# Reviewing a Minibinder Against SNU13: Mutations at a Greasy Loop and an Acidic Edge

The target is small nuclear ribonucleoprotein associated homolog 13 (SNU13), a eukaryotic RNA-binding protein of the spliceosome. The site poses two chemical problems side by side. One part is a loop near the target's start, rich in nonpolar residues. The other is a helical edge carrying acidic side chains, with more nonpolar residues at the chain's end. A binder has to bury grease against the first and answer negative charge on the second.

Target sequence: MADDGVNPKAFPLADTNLSQKLMDLVQQAMNYKQLKKGANEATKTLNRGISEIIVMAADAEPLEILLHLPLLCEDKNVPYVFVRSKAALGRACGVTRPVIAASITQNEGSQLKSQIQKIKEDVEKLLI

The starting design was an 85-residue helical minibinder.

Starting sequence: SEEQLKLLEKIIEYFRKKIKKIEKKFEVDLKYAQEFIEKALIEAYEKGEDLLEAKKYVEEILERVEKRAKRFKKKKKKKKKKKNQ

Co-folded model of the target and the binder:
């Protein structure tokens, strides 16, 4: 359950266990060059139809700069989820700055395919 | 205030009814979304925020949930139709 201080518009919010799985997957996606960082880059991957999962940070200020992404993800049938911390997402992306949005992208030959699919299922349970 | 508490209760009941209808229509379990929505409304009340504004953004959340629930039921129908062929 989300606690106090999280923007109530940041739905769905990953719990601690899912957040750790997401950070691990983001880090591996970055290593396999299956990661795009930033809200604009995430939007581009959704429009191109190459997104597997969209991860956003609930502490983005203002959060409104991300709020088109949930709507676009629903239009494109792409799983999406908020994590609590843009600092943590930035570290998972391999940068020293905060990252407010990231897109894990498709690669049919990727070693990450089964891990991506399992996490997509976990995220979809939050939406239903 | 007593007026704000009554308003909060009406808004929560409105969403409980709406969630129950969606659960029945699309055969989904919305426990997580319901808990999230009710917590968000209670927190807005406790912080003295505008409850009608809180209702608006919670409504948008439920619209996304309903769209996803509709898609989920469509997938189930497709699988049953292919299996029966």

Two binder helices did most of the work. From helix 2, Tyr32, Ala33 and Phe36 met the target's Phe11, with Tyr32 also reaching its Pro12 and Leu126. From helix 3, Ile61 and Val65 pressed on the same Phe11, while Arg64, Lys67, Arg68 and Arg71 faced the target's Glu74, Asp75 and their neighbors. Each effect below is read from an interface score that a structure prediction model supplies; the structures are computed too, and nothing here was measured.

## Glutamate 43 to asparagine, with lysine 75 to tyrosine

The first mutant changed two helix 3 and helix 2 neighbors of the interface: glutamate 43 to asparagine on helix 2, and lysine 75 to tyrosine on helix 3. Neither old side chain held a steady contact with the target.

The pair is predicted to bind better, and both mutations were carried into the working design. Asn43 made slight contact with the target's Ala2 and Asp3, Tyr75 still made none, and the binder's Phe36 gained contact with the target's Met1. Removing a negative charge near the target's Asp3 may have eased repulsion, but the two mutations were not separated.

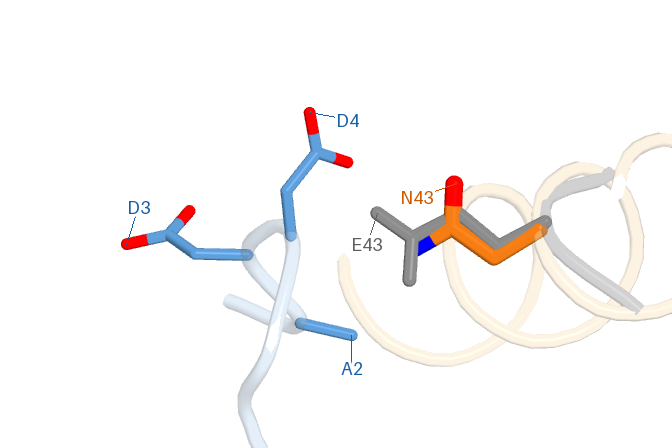
Glutamate 43 to asparagine, with the old side chain in gray, the new one in orange and the target's Ala2, Asp3 and Asp4 in blue. In every panel, a dashed line is a polar contact in that particular model; the description keeps to bonds found in a majority of the models.

## Asparagine 43 to alanine, with valine 58 to tryptophan

The next mutant took the new asparagine 43 to alanine and, on helix 3, valine 58 to tryptophan. Asn43 had only its light touch on the target's Ala2 and Asp3, and Val58 had no steady target contact.

Together they are expected to reduce affinity greatly, so the working design stayed as it was. The model no longer settled on a confident placement for the binder, which leaves no new contacts to interpret. Tryptophan is far bulkier than valine and may have been hard to accommodate, though the mutant cannot say which change did the damage.

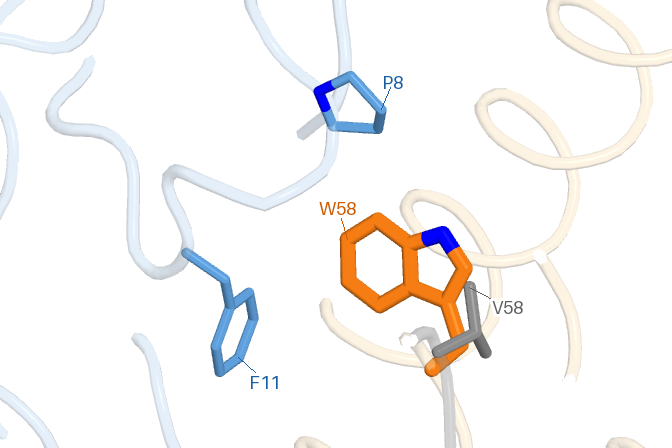
Valine 58 to tryptophan, laid onto the earlier design's pose, with the target's Pro8 and Phe11.

## Phenylalanine 36 to tryptophan

This single mutation sat in the middle of the helix 2 contact surface. Phe36 lay against the target's Met1, Ala2, Pro8, Ala10 and Phe11, a nonpolar pocket built largely from the loop.

Phenylalanine 36 to tryptophan is predicted to be helpful, and it joined the working design. Trp36 kept every one of those contacts, added the target's Leu13, and formed a hydrogen bond to the backbone of the target's Pro8. The likely reason is that a larger aromatic side chain covers more of this greasy surface while also offering a polar group.

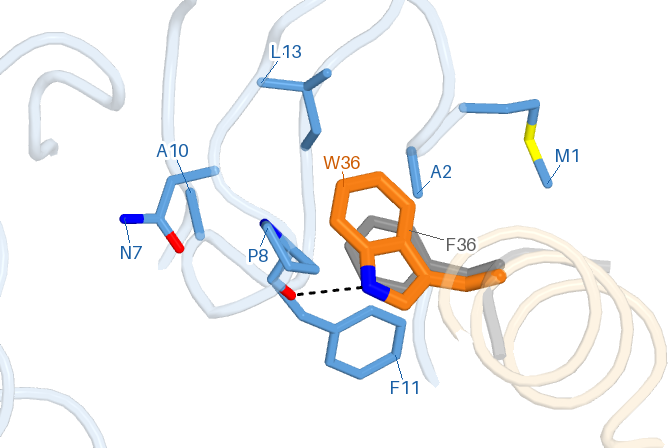
Phenylalanine 36 to tryptophan, with the target's Met1, Ala2, Asn7, Pro8, Ala10, Phe11 and Leu13.

## Alanine 40 to leucine, with arginine 64 to glutamine

Here alanine 40 on helix 2 became leucine, and arginine 64 on helix 3 became glutamine. Ala40 grazed the target's Ala2 and Pro8. Arg64 was much busier: it lay along the target's Pro70, Leu71 and Glu74, and hydrogen-bonded to Tyr80 and to the backbone of Phe11.

The double mutant is predicted to bind much worse, and neither mutation was kept. Again there was no trustworthy pose. Glutamine is shorter than arginine and has no positive charge to set against the target's Glu74, a plausible cause, but the added bulk at position 40 could have contributed.

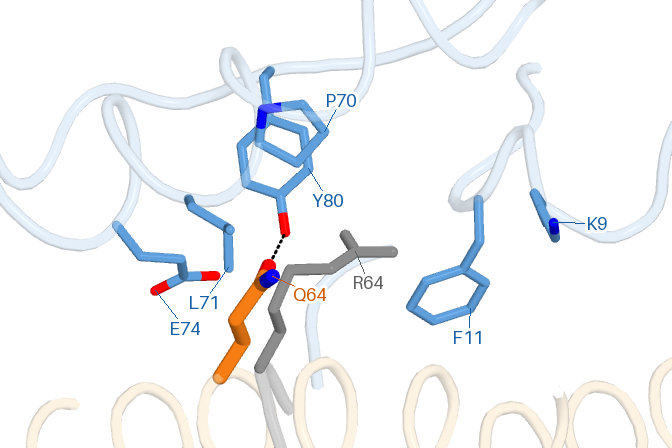
Arginine 64 to glutamine, with the target's Lys9, Phe11, Pro70, Leu71, Glu74 and Tyr80.

## Arginine 68 to alanine, with arginine 71 to glutamate

Both mutations fell on helix 3 where it faces the acidic edge. Arg68 formed salt bridges with the target's Glu74 and Glu124 and also lay against Leu127 and Ile128. Arg71 paired with the target's Glu74, hydrogen-bonded to that residue's backbone, and contacted Asn77.

Arginine 68 to alanine and arginine 71 to glutamate are together expected to reduce affinity severely. The working design was unchanged, and the mutant's placement was not confidently modelled. The probable reason is charge: one mutation removed a positive group and the other put a negative one beside target glutamates. Their separate shares are unknown.

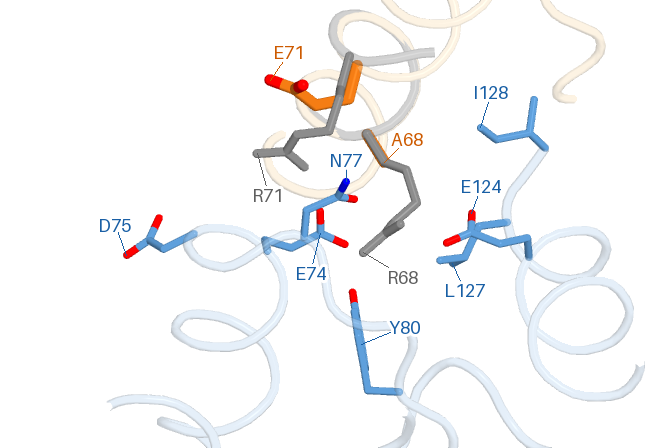
Arginine 68 to alanine and arginine 71 to glutamate, laid onto the earlier design's pose, with the target's Glu74, Asp75, Asn77, Tyr80, Glu124, Leu127 and Ile128.

## Leucine 30 to proline, with lysine 39 to glutamine

Leucine 30, in the loop before helix 2, became proline, and lysine 39 on helix 2 became glutamine. Leu30 had a marginal contact with the target's Leu127. Lys39 rested on the target's Asp3 and formed a salt bridge with it.

The pair is predicted to bind better, and both mutations entered the working design. Pro30 lightly met the target's Ile128, and Gln39 moved its contact to Ala2. The salt bridge to Asp3 was gone, as was the hydrogen bond from the binder's Arg64 to the backbone of Phe11. These contacts do not explain the gain, and neither mutation can claim it alone.

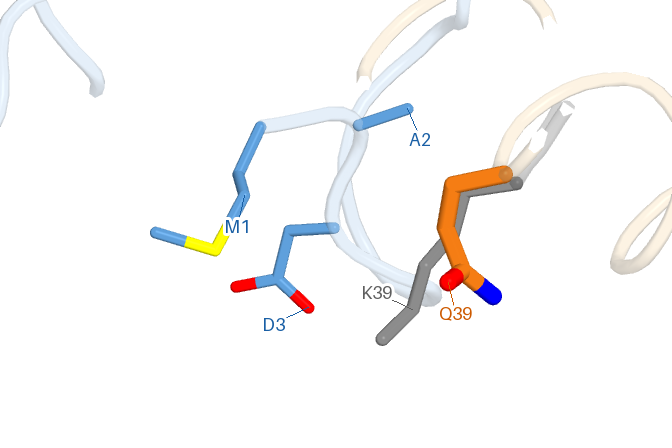
Lysine 39 to glutamine, with the target's Met1, Ala2 and Asp3.

## Glutamate 46 to lysine

Glutamate 46, on helix 2, had no steady contact with the target. The mutation to lysine reversed its charge.

It is predicted to be harmless, with no real change in binding, and it was not carried forward. Lys46 made no steady target contact either. Elsewhere, the binder's Arg68 lost its packing against the target's Glu124. A position this far from the target would be expected to matter little.

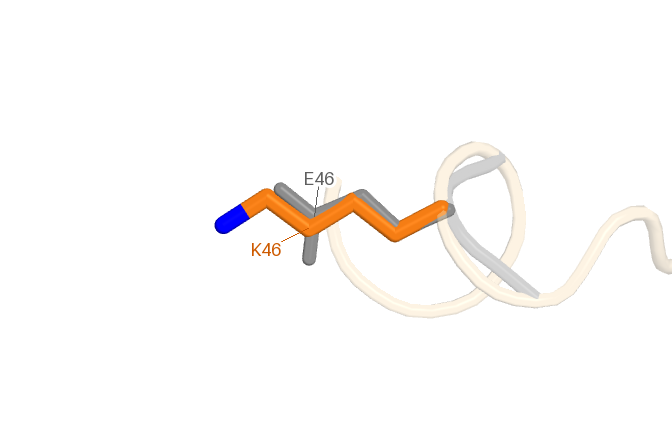
Glutamate 46 to lysine, with no target residue close enough to be drawn.

## Aspartate 29 to asparagine

Aspartate 29 sits in the loop before helix 2, where it made a faint contact with the target's Ile128. Changing it to asparagine removed the charge but kept nearly the same size.

The predicted effect was again neutral, and the working design kept its aspartate. Asn29 made the same faint contact with Ile128. Since that neighbor is nonpolar, a charge at this position probably has little to answer.

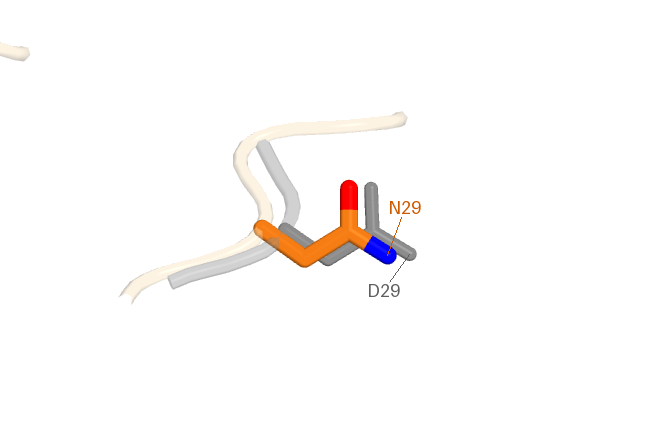
Aspartate 29 to asparagine, with no target residue close enough to be drawn.

## Lysine 47 to tyrosine, with arginine 68 to valine

Lysine 47 on helix 2 had no steady target contact and became tyrosine. Arginine 68 on helix 3 became valine. By now Arg68 held salt bridges to the target's Glu74 and Glu124, a hydrogen bond to the backbone of Val78, and contacts with Leu127 and Ile128.

This mutant is predicted to bind much worse, and it was set aside. Tyr47 only brushed the target's Asp4. Val68 kept the nonpolar contacts with Leu127 and Ile128 but none of the polar ones, and the binder's Arg64 lost its hydrogen bond to Tyr80. Losing the positive charge beside two glutamates is the likeliest cause, with the caveat that position 47 changed too.

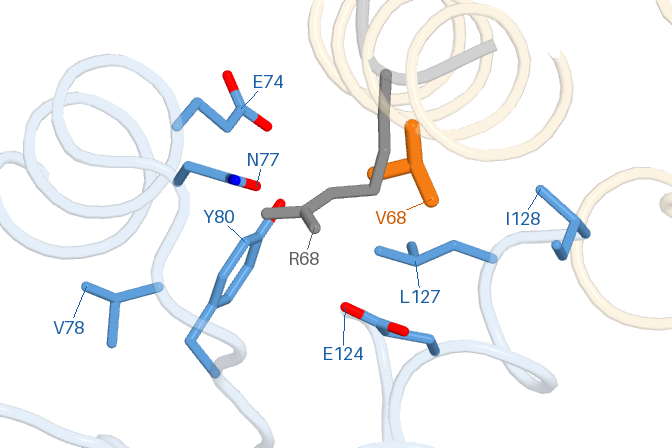
Arginine 68 to valine, with the target's Glu74, Asn77, Val78, Tyr80, Glu124, Leu127 and Ile128.

## Isoleucine 61 to valine

Isoleucine 61, on helix 3, lay against the target's Phe11. Valine is the same kind of side chain, shorter by one carbon.

Small as it looks, the mutation is predicted to be very harmful, and isoleucine stayed. Val61 still touched Phe11, and the binder even gained a Tyr32 contact with Met1 and an Arg64 hydrogen bond to the backbone of Phe11. The contact list therefore does not account for the size of the loss; poorer filling of the space around Phe11 is one possibility.

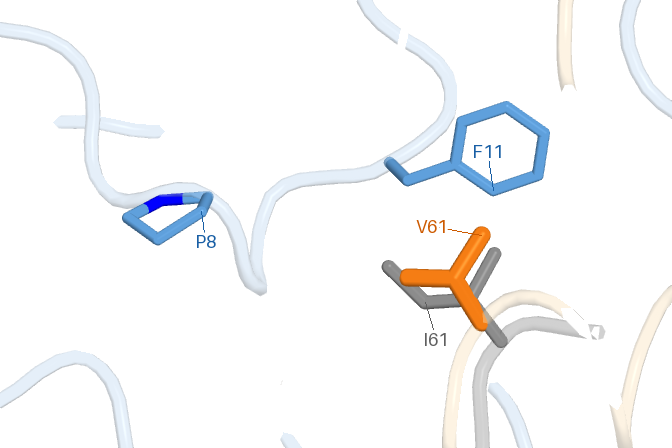
Isoleucine 61 to valine, with the target's Pro8 and Phe11.

## Proline 30 to alanine, with tyrosine 57 to valine

This mutant changed proline 30 in the loop to alanine and tyrosine 57 on helix 3 to valine. Pro30 lightly met the target's Ile128, while Tyr57 covered the target's Pro8 and Lys9.

The two are expected to reduce affinity, and both were dropped. Ala30 lost its steady contact. Val57 still reached Pro8 and Lys9, but the binder's Arg68 lost its packing and salt bridge with Glu124. Valine offers a smaller surface than tyrosine, which may have mattered, but the mutant does not isolate either position.

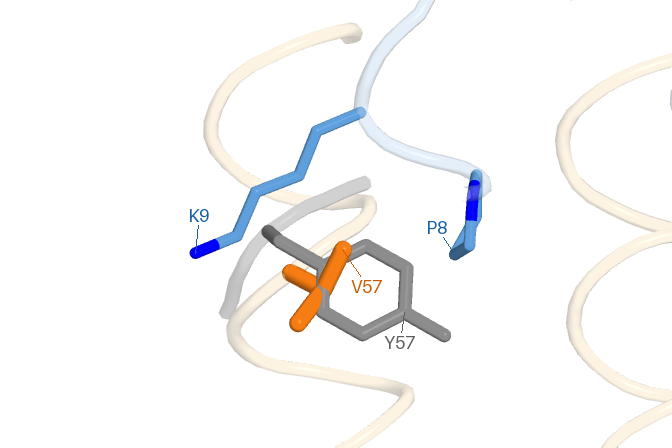
Tyrosine 57 to valine, with the target's Pro8 and Lys9.

## Isoleucine 61 to leucine

Position 61 was changed again, this time from isoleucine to leucine. The two side chains have the same number of atoms but branch at different points, and the original lay against the target's Phe11.

The mutant is predicted to bind worse, though the drop was smaller than with valine, and isoleucine was retained. Leu61 still met Phe11. With size held constant, the side chain's shape is the likely difference, although the contacts themselves do not show it.

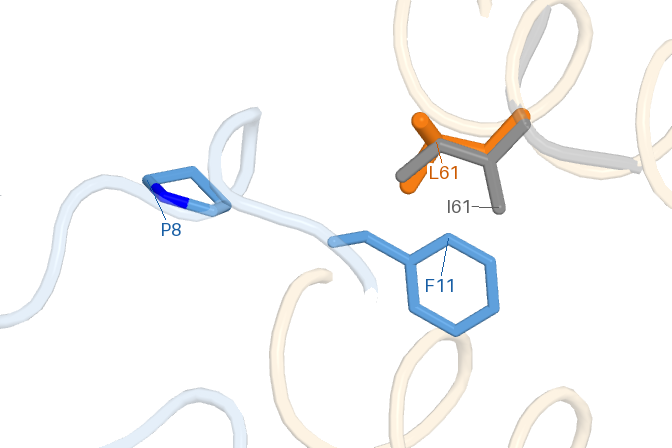
Isoleucine 61 to leucine, with the target's Pro8 and Phe11.

## Tyrosine 32 to leucine, with alanine 69 to proline

Tyrosine 32, on helix 2, became leucine, and alanine 69, on helix 3, became proline. Tyr32 lay against the target's Phe11, Pro12 and Leu126 and hydrogen-bonded to the backbone of Leu13. Ala69 touched Ile128 lightly.

The combination is expected to reduce affinity greatly, so neither mutation was adopted. No confident placement emerged. Proline commonly disrupts helices, and a disturbed helix 3 could explain the result, but leucine also lacks tyrosine's hydroxyl and the two effects cannot be told apart.

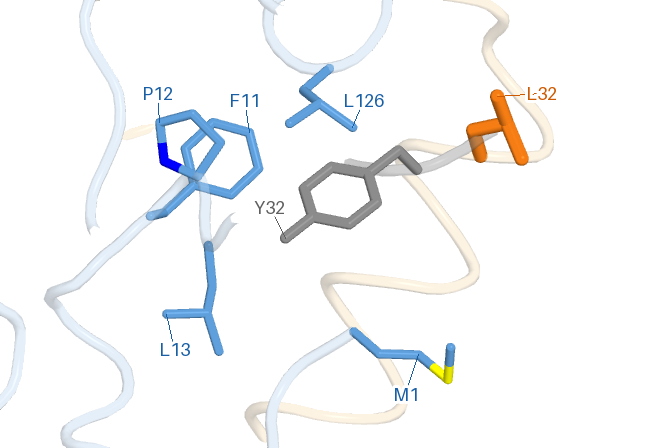
Tyrosine 32 to leucine, laid onto the earlier design's pose, with the target's Met1, Phe11, Pro12, Leu13 and Leu126.

## Isoleucine 61 to tyrosine, with arginine 68 to glutamine

Two helix 3 positions changed together: isoleucine 61, against the target's Phe11, became tyrosine, and arginine 68, with its salt bridges to Glu74 and Glu124, became glutamine.

This mutant is predicted to bind much worse, and the working design stood. The model gave no dependable pose. Glutamine stays polar but cannot form those salt bridges, a likely part of the loss; the larger side chain at position 61 may be another.

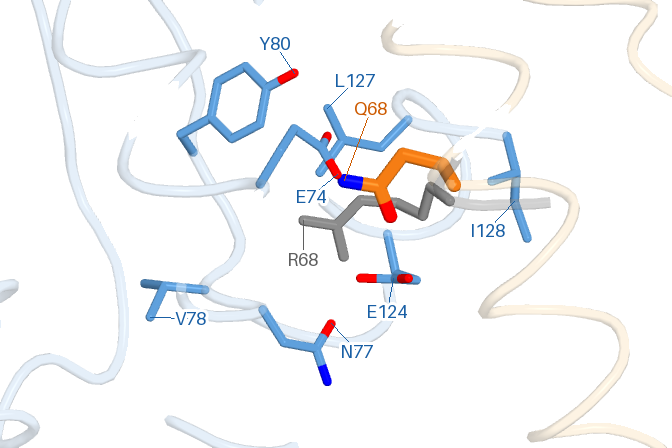
Arginine 68 to glutamine, laid onto the earlier design's pose, with the target's Glu74, Asn77, Val78, Tyr80, Glu124, Leu127 and Ile128.

## Glutamine 39 to asparagine

Glutamine 39, on helix 2, rested on the target's Ala2. Asparagine carries the same polar group on a shorter side chain.

The mutation is predicted to be harmless, giving about the same binding, and glutamine was kept. Asn39 made light contact with the target's Met1 and Ala2. The small chemical difference fits the small effect.

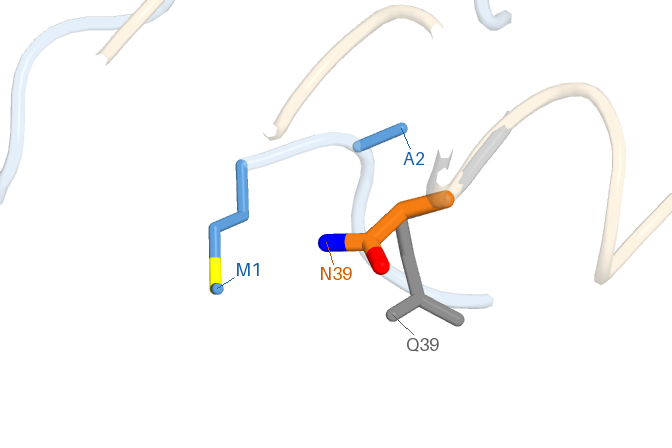
Glutamine 39 to asparagine, with the target's Met1 and Ala2.

## Arginine 64 to phenylalanine

Arginine 64, on helix 3, lay along the target's Pro70, Leu71 and Glu74 and hydrogen-bonded to Tyr80. Phenylalanine replaced it, with nothing else changed.

The mutant is predicted to bind much worse, and arginine remained. Phe64 kept contact with Pro70, Leu71 and Glu74, but the hydrogen bond to Tyr80 was lost, and the binder's Arg68 no longer packed against Glu124. Contact alone was evidently not enough in the model; the missing charge and polarity are the likely reason.

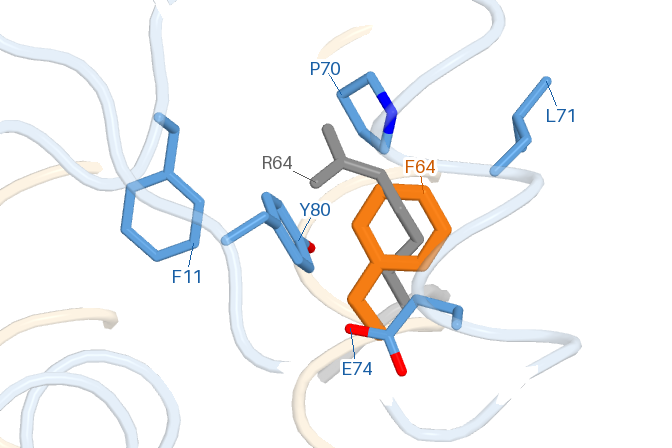
Arginine 64 to phenylalanine, with the target's Phe11, Pro70, Leu71, Glu74 and Tyr80.

## The best design overall

The best predicted design was the working design that combined asparagine 43, tyrosine 75, tryptophan 36, proline 30 and glutamine 39. It is expected to bind far better than the starting design, and its interface was confidently modelled.

Final sequence: SEEQLKLLEKIIEYFRKKIKKIEKKFEVDPKYAQEWIEQALINAYEKGEDLLEAKKYVEEILERVEKRAKRFKKYKKKKKKKKNQ

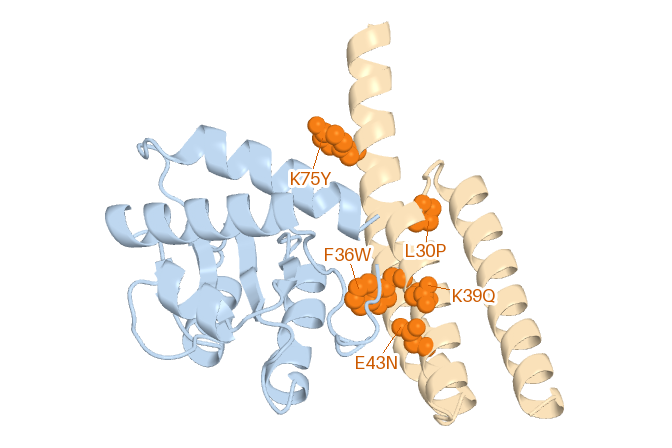
The whole final complex, with the target in pale blue, the binder in pale orange and the side chains that differ from the start as orange spheres.

## What this target wants from a binder

The predictions favor a nonpolar, closely fitted surface against the target's Phe11 and the loop around it. At position 36 a large aromatic suits the site, and tryptophan was favored over phenylalanine in a clean comparison. At position 61 isoleucine is favored: valine and leucine each lowered the prediction alone, so keeping contact with Phe11 is no guarantee. Tyr32 and Tyr57 look worth keeping for their contacts with the loop, but each was tested only alongside another mutation.

Against the acidic edge, the predictions favor long, positively charged side chains. Arg64 has the firmest case, since phenylalanine there was strongly unfavorable by itself. Arg68 lost out to alanine, valine and glutamine, always in company with another change, so its importance is probable rather than isolated. Arg71 rests on one double mutant. Avoid trading these arginines for neutral or acidic residues.

Near the target's first residues, charge seems less useful. Glutamine at 39 and asparagine at 43 arrived in favorable pairs, even though the first gave up a salt bridge to Asp3, and asparagine did as well as glutamine at 39. Positions 29 and 46 tolerated a change of charge and are reasonable places to adjust other properties. Proline inside helix 3 and tryptophan at 58 are best avoided until tested alone. Finally, contacts should not simply be counted: the Arg64 hydrogen bond to the backbone of Phe11 vanished in a favored mutant and returned in several unfavorable ones.